Interviewer: The target is a DNA-binding response regulator, or possibly one domain of it: MRTPASPTAGAPGTPQPPYRPLIVLIEDETDLAAMSRACLEHEGFRVVHAADGRGGLAEAGRGDADLVVLDLGLPDGNGLEVLRSLRRTSRIPVIIVTGRGEETDRVIGLELGADDYVVKPFFQRELASRIRAVLRRVQPAESVPVIRIGELSVDTGARQAHAGDVSLDLAPREYALLEFLASAPGRTFSPEQLLNQVWQAMPGWQDPSTVAEHVYRLRRKLSAHGVTTPRITTVRGYGYRLDG

The starting nanobody, numbered sequentially along its chain, is: EVQLVESGGGLVEAGGSLRLSCVASGLTSRIAIMAWFRQVPGQEREFVSHIYWKADSTYYADSVKGRFTISRDNAKNAMYLQMNELKPDDTAVYYCAAFAAVRTSSGRSKLYSFWGQGTQVTVSS

Co-folded model of the target and the binder:
Amino acid sequence: MRTPASPTAGAPGTPQPPYRPLIVLIEDETDLAAMSRACLEHEGFRVVHAADGRGGLAEAGRGDADLVVLDLGLPDGNGLEVLRSLRRTSRIPVIIVTGRGEETDRVIGLELGADDYVVKPFFQRELASRIRAVLRRVQPAESVPVIRIGELSVDTGARQAHAGDVSLDLAPREYALLEFLASAPGRTFSPEQLLNQVWQAMPGWQDPSTVAEHVYRLRRKLSAHGVTTPRITTVRGYGYRLDG
Amino acid sequence: EVQLVESGGGLVEAGGSLRLSCVASGLTSRIAIMAWFRQVPGQEREFVSHIYWKADSTYYADSVKGRFTISRDNAKNAMYLQMNELKPDDTAVYYCAAFAAVRTSSGRSKLYSFWGQGTQVTVSS
């Protein structure tokens, strides 16, 4: 027998208050955390703050947390260890927070199973938007389009890309870049535009080489699956586009 | 490394206004975010507002939104808080804070907080 689920919470006109996702914010700088909490609460979330990894793992393990925001800059360099420990016990969505110039930690964090990342400093509204995007992916969603270009299909609802019938194994930001380019095929975007639109980075706070690195990885993964159309074209002096 | 000096506090009647100022000096080029916090004795520090130092983006706690306005003047290395429609509940010591990017001993980049001495705001009924 099925237990009663909460199947229709959030329907229009329901007298119950809307569900507010619970975010575990793991950040050792307490004053920065207070600022972030206030902003996230304004954006419609509930927030529990943990100042260290042990407290963060405890809060994430209580069963009612919906997503973890994990600052990798915890004392003693323990942020990646927290993520590794969390992944042994939970599939809870995780967004990691890194400092400028910590590309290696970002790569390791994504390989350990983080769902997205942001680089400090970031606009708080953009963090909220990324939280919503990650949560949408793990919950039932409305029908969304599948973008088809040549041999590539991009299922925006599942946040998955396929080469024919074979799923491409894309890191979250690789997927986001591919989805963005696929949404406007043939249009050239500068590295700065891509940083703004895909990384939601403030001007001058993220190195444009990050875009080039991800384009390189995407090209390799497309080529490894035999995809010849579409291709990501470098328009020298201007940026990148997806040609189909 | 970053020094912050607040001014503009004082005594004001409910419904009145005050303008707080914070001037930064030292390694100000590394500041990413400037913020106002406030503290009532015996309570934890409360976030009030912040402004991005290199962008025109601001944020406010719900308790002050619509009444307080944060602004900056980078030529003077200054941040301001215009406080209107003041209530007795706004009585607190107001602190200027700067969050600046610093590399840690592990080589990671981290935002560290730097604080002013505080300025008292008292709102009488």

Designer: Every structure and effect here is computed, with the predicted interface judged and nothing measured.

Interviewer: Would S57I, in CDR2, tighten or loosen the predicted grip on the target?

Designer: Neither, likely. The binder's Ser57 rests against the target's Phe123, while isoleucine finds no steady partner. Losing that contact seems to cost little, and the starting design remains our template, the best so far.

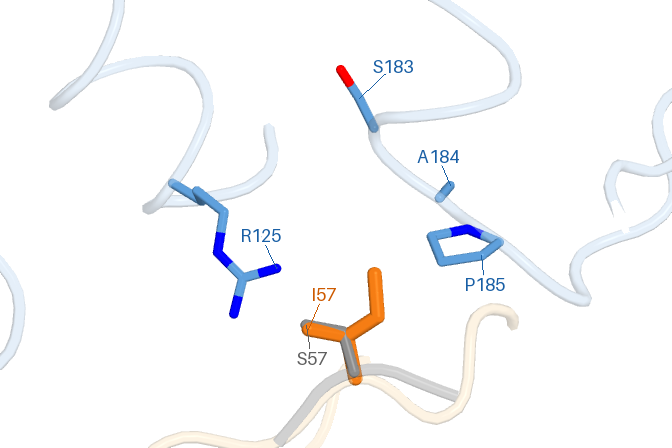
S57I near target Arg125, Ser183, Ala184 and Pro185, with the old binder laid onto the new pose, the old side chain gray, the new orange and target residues blue. Here and below, any dashes link polar atoms that lie close in one sampled model; the text goes by what most predictions agree on, which may be fewer bonds.

Interviewer: Is K54N, also in CDR2, expected to improve binding, or is it a liability?

Designer: Neither; it's about neutral. Lys54 has no regular partner, whereas asparagine meets the target's Pro203. The pose shifts, bringing binder Ala101 against target Trp205. Meanwhile, binder Tyr52 stops packing against target Phe122, Ser57 leaves Phe123, and Asp62 loses its hydrogen bond to His42. Gains and losses may cancel, and the template stays.

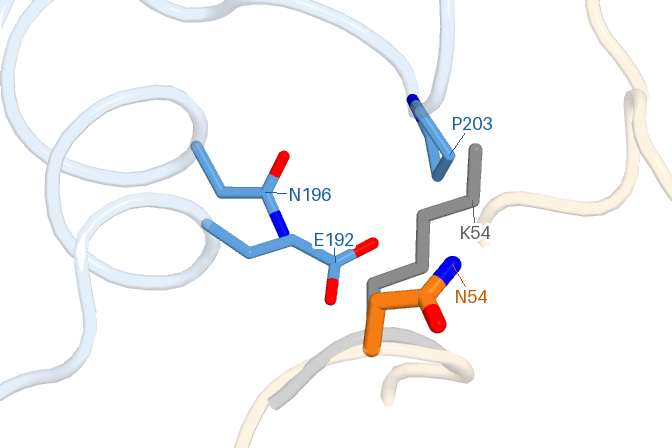
K54N near target Glu192, Asn196 and Pro203, with the old binder laid onto the new pose.

Interviewer: Assume A101E is introduced in CDR3. Is binding predicted to drop?

Designer: No, it's predicted to rise. The template's Ala101 makes no lasting contact, but glutamate forms a salt bridge with Arg100 in a target loop. The longer, negative side chain apparently reaches a positive charge that alanine cannot use. A101E joins the template.

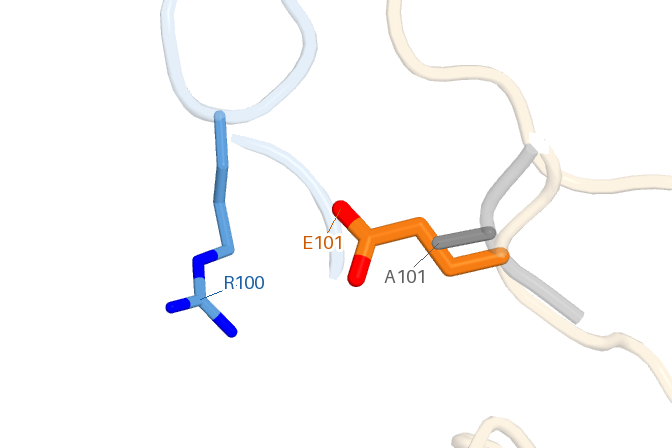
A101E with target Arg100.

Interviewer: Tell me whether F99Y, in CDR3, improves the predicted affinity.

Designer: No, it drops sharply. The binder's Phe99 lies against Asp31, Leu32 and Met35 on a target helix. Tyrosine keeps only Leu32, and binder Ser113 loses a hydrogen bond to Asp31. I infer a close-fitting site with little room for an added hydroxyl. Phe99 stays.

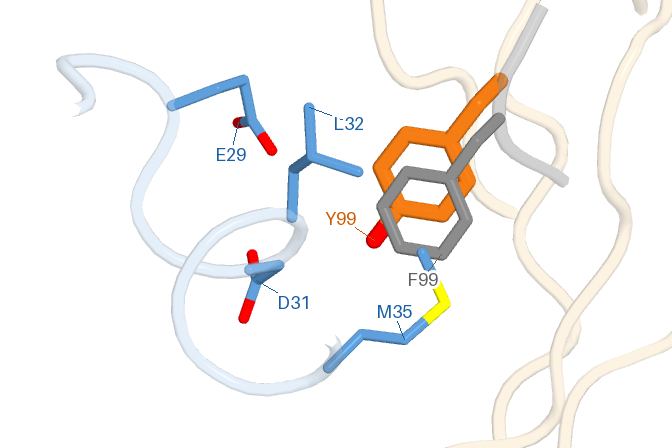
F99Y with target Glu29, Asp31, Leu32 and Met35.

Interviewer: Would Y52D, in CDR2, tighten or loosen the modelled grip?

Designer: Loosen it. The binder's Tyr52 packs against target Phe122 and Phe123 and hydrogen-bonds to the backbone of Phe122 and Gln124. Aspartate retains the Phe123 contact and the Gln124 bond but loses Phe122 altogether. A short, charged group probably covers this aromatic patch poorly, so we keep tyrosine.

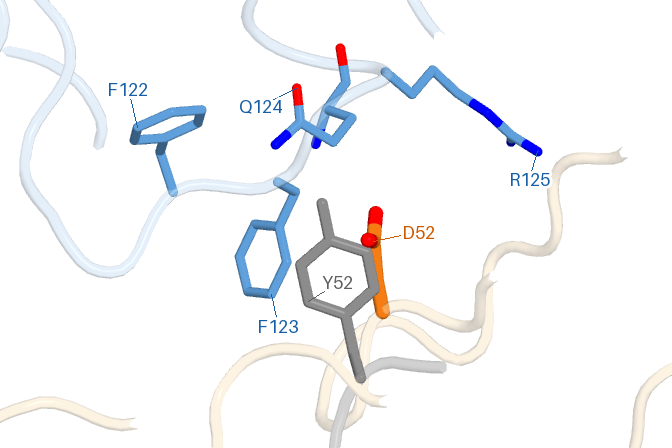
Y52D with target Phe122, Phe123, Gln124 and Arg125.

Interviewer: Does R108Y, in CDR3, improve predicted binding, or is it a liability?

Designer: Neither; it comes out roughly level. The binder's Arg108 forms salt bridges with target Glu102 and Asp105. Tyrosine instead lies against both of them and Gly73, and hydrogen-bonds to Asp105. Those contacts may make up for the lost charge pairing, but the template is unchanged.

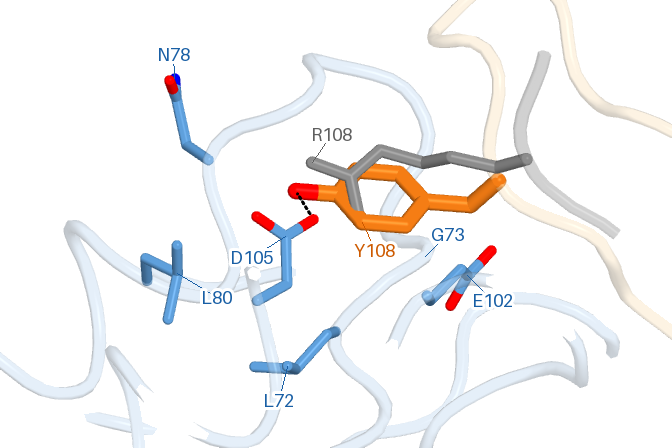
R108Y with target Leu72, Gly73, Asn78, Leu80, Glu102 and Asp105.

Interviewer: Assume the next round brings F99L. Is binding predicted to drop?

Designer: Yes, steeply. Leucine still touches target Leu32 and Met35 but loses Asp31, which the binder's framework Phe37 now meets. Binder Arg108 also loses its salt bridge to target Glu102. Taken with the tyrosine result, this suggests the site needs phenylalanine's particular shape as well as a nonpolar surface. We leave it in place.

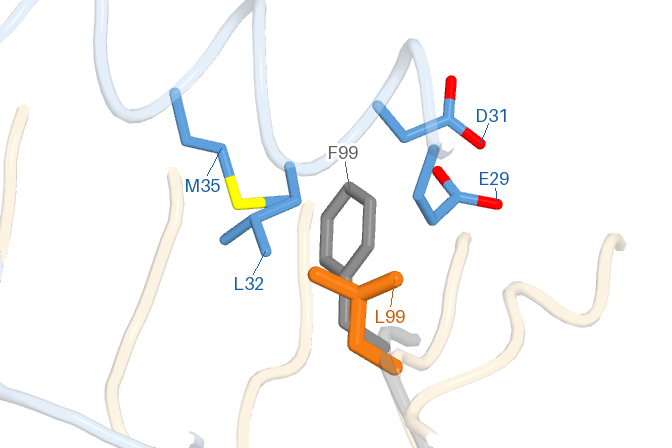
F99L with target Glu29, Asp31, Leu32 and Met35.

Interviewer: Can you say whether R108T improves the computed affinity?

Designer: No, it holds about steady. Threonine keeps contact with target Glu102 but gives up arginine's salt bridges. Since both a small residue and an aromatic one are tolerated, those bridges seem to add little overall, perhaps because water competes for the charges. Arg108 remains.

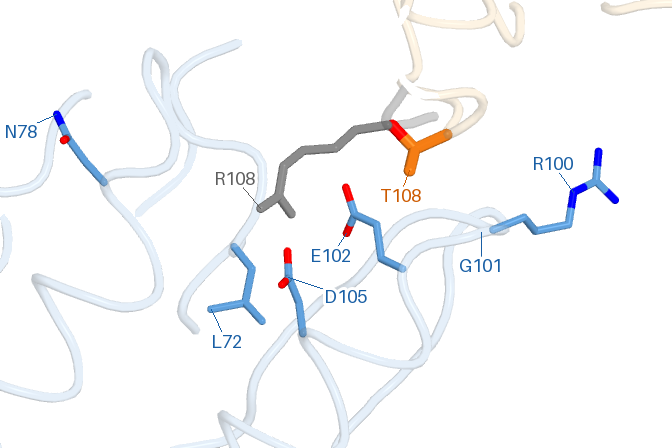
R108T with target Leu72, Asn78, Arg100, Gly101, Glu102 and Asp105.

Interviewer: Would S57V in CDR2, together with S109N in CDR3, tighten or loosen the predicted grip?

Designer: Tighten it. Valine sits against target Phe123, as serine does, and offers it a more nonpolar surface. Asparagine, like the serine it replaces, only grazes target Gly99, Arg100 and Glu102. These contacts don't explain the gain, and neither substitution can be credited alone. Both enter the template.

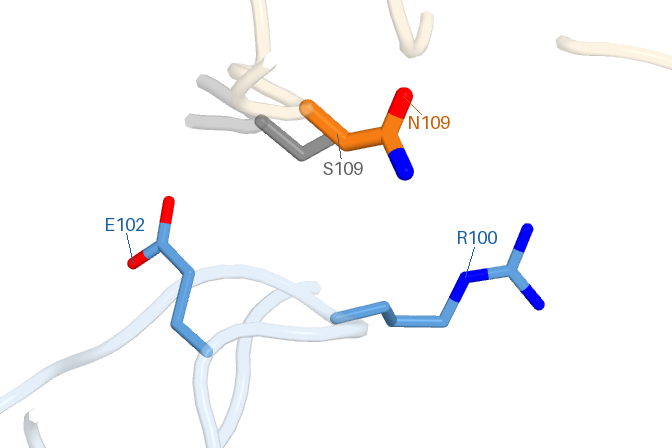
S109N with target Arg100 and Glu102.

Interviewer: Is F99Y with R108P, both in CDR3, expected to improve binding, or is the pair a liability?

Designer: It's a severe liability. In the template, Phe99 covers target Asp31, Leu32 and Met35, and Arg108 pairs with Glu102 and Asp105. The variant has no reliable placement, so I can't describe its contacts. F99Y alone is already costly, and proline may constrain the loop, but its share is unknown. Neither is kept.

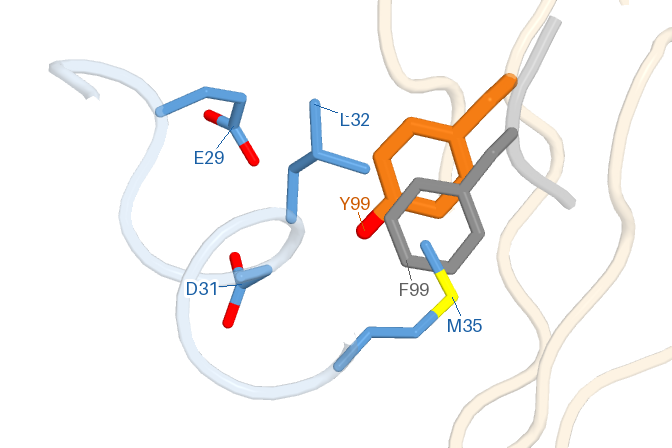
F99Y with target Glu29, Asp31, Leu32 and Met35.

Interviewer: Assume A32Y in CDR1 arrives with N109W in CDR3. Is binding predicted to drop?

Designer: Yes, it's predicted to fall. The binder's Ala32 touches target Pro121 and Trp205. Tyrosine keeps Pro121 but trades Trp205 for Phe122, adding a hydrogen bond to that residue's backbone. Tryptophan settles against target Arg100, which asparagine only brushes, and binder Phe37 reaches target Met35. The new contacts don't account for the decline, and either bulky substitution could be responsible. The template stands.

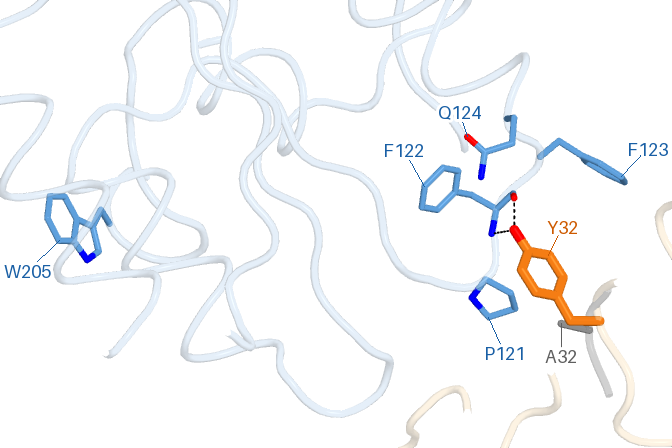
A32Y with target Pro121, Phe122, Phe123, Gln124 and Trp205.

Interviewer: Tell me whether E101Y improves the modelled affinity.

Designer: No, it drops. The binder's Glu101 lies against target Arg100 and forms a salt bridge with it. Tyrosine instead contacts Lys120 and Pro121, hydrogen-bonding to the Lys120 backbone, while binder Arg108 loses its bridge to target Glu102. With glutamate ahead of both alanine and tyrosine, negative charge looks valuable here, so Glu101 stays.

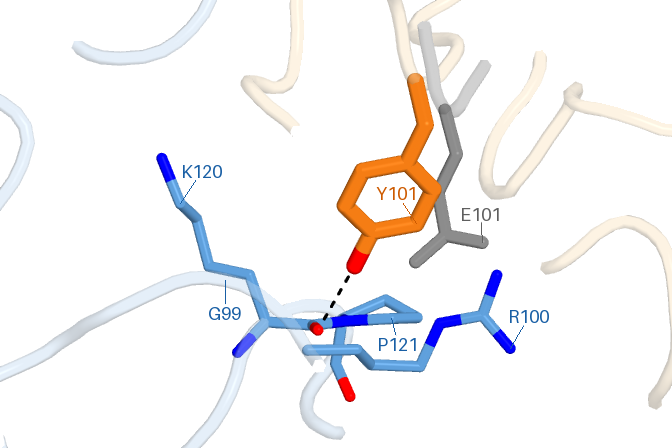
E101Y with target Gly99, Arg100, Lys120 and Pro121.

Interviewer: Would Y59N in CDR2, combined with F99L, tighten or loosen the predicted grip?

Designer: Loosen it greatly. The binder's Tyr59 rests on target Cys39 and His42, while asparagine keeps only Cys39. Leu99 again misses target Asp31, and binder Leu111 comes off Leu32. Binder Phe37 and Ser113 gain contacts with Met35 and Asp31 respectively, apparently without compensating. F99L is very damaging by itself, so I can't say what Y59N contributes. Both are dropped.

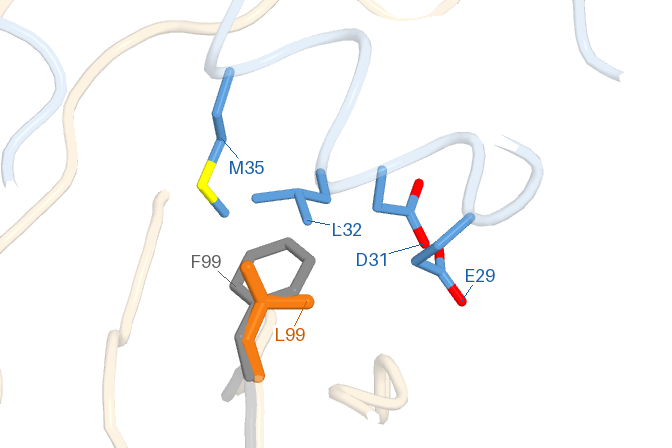
F99L with target Glu29, Asp31, Leu32 and Met35.

Interviewer: Does S105P, in CDR3, improve predicted binding, or is it a liability?

Designer: Neither; it's essentially neutral. Serine and proline both lack a steady contact with the target, and the loop seems to accept the stiffer backbone without benefit. The template keeps Ser105.

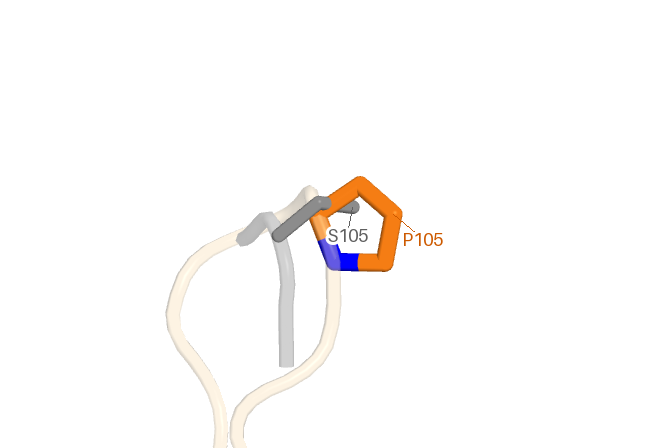
S105P, with no target residue close enough to be drawn.

Interviewer: Assume Y59F is introduced. Is binding predicted to drop?

Designer: No, it's predicted to rise. Phenylalanine keeps tyrosine's contacts with target Cys39 and His42 and adds Ala38 on the same helix. Tyr59 makes hydrogen bonds in the starting design, but shows none in the current template. Removing its hydroxyl may therefore cost little and let the ring sit closer. Y59F is carried forward.

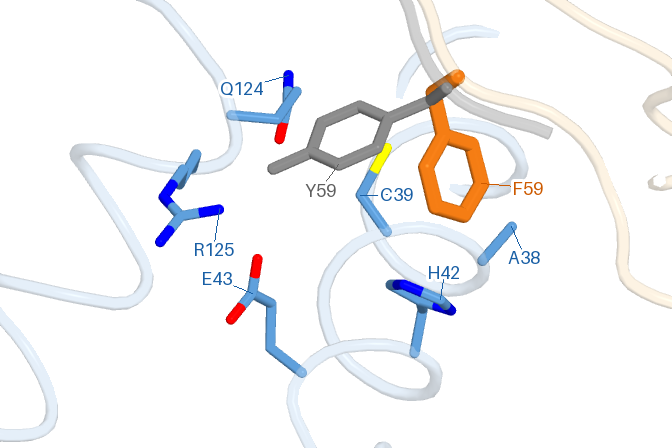
Y59F with target Ala38, Cys39, His42, Glu43, Gln124 and Arg125.

Interviewer: Which design is best overall?

Designer: The one carrying S57V, Y59F, A101E and S109N. It is predicted to bind far better than the start, and its interface is modelled with confidence. Its sequence is: EVQLVESGGGLVEAGGSLRLSCVASGLTSRIAIMAWFRQVPGQEREFVSHIYWKADVTFYADSVKGRFTISRDNAKNAMYLQMNELKPDDTAVYYCAAFAEVRTSSGRNKLYSFWGQGTQVTVSS

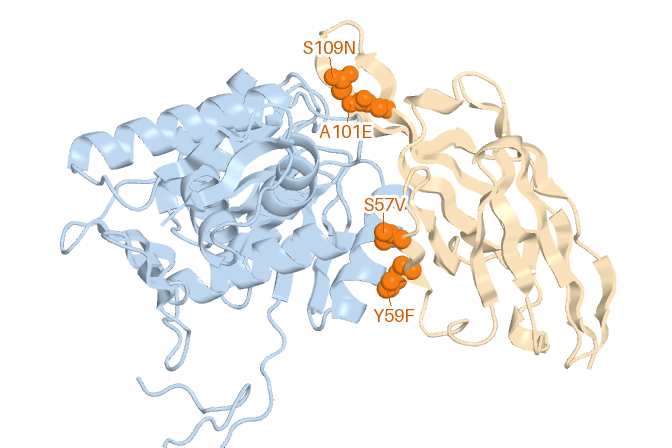
The whole final complex, with the target pale blue, the binder pale orange and side chains that differ from the start as orange spheres.

Interviewer: What does this target want from a binder?

Designer: The predictions favor well-fitted aromatic rings. Binder Phe99 against target Asp31, Leu32 and Met35 is the most sensitive position tested. Phe59 suits Ala38, Cys39 and His42, while Tyr52 covers Phe122 and Phe123 and bonds to the nearby backbone.

They also favor glutamate at binder position 101, opposite target Arg100. Val57 against target Phe123 and Asn109, which bonds to the Arg100 backbone in the final model, are supported only as a pair. The binder's Arg45 and Lys110 form salt bridges with target Asp31 and Asp28, though their importance is untested. Binder positions 54, 105 and 108 tolerate the single substitutions tried.

The predictions argue against tyrosine or leucine at binder position 99, aspartate at 52, tyrosine at 101, and Tyr32 combined with Trp109. They favor shape and charge matched to each site over simply adding bulk or contacts.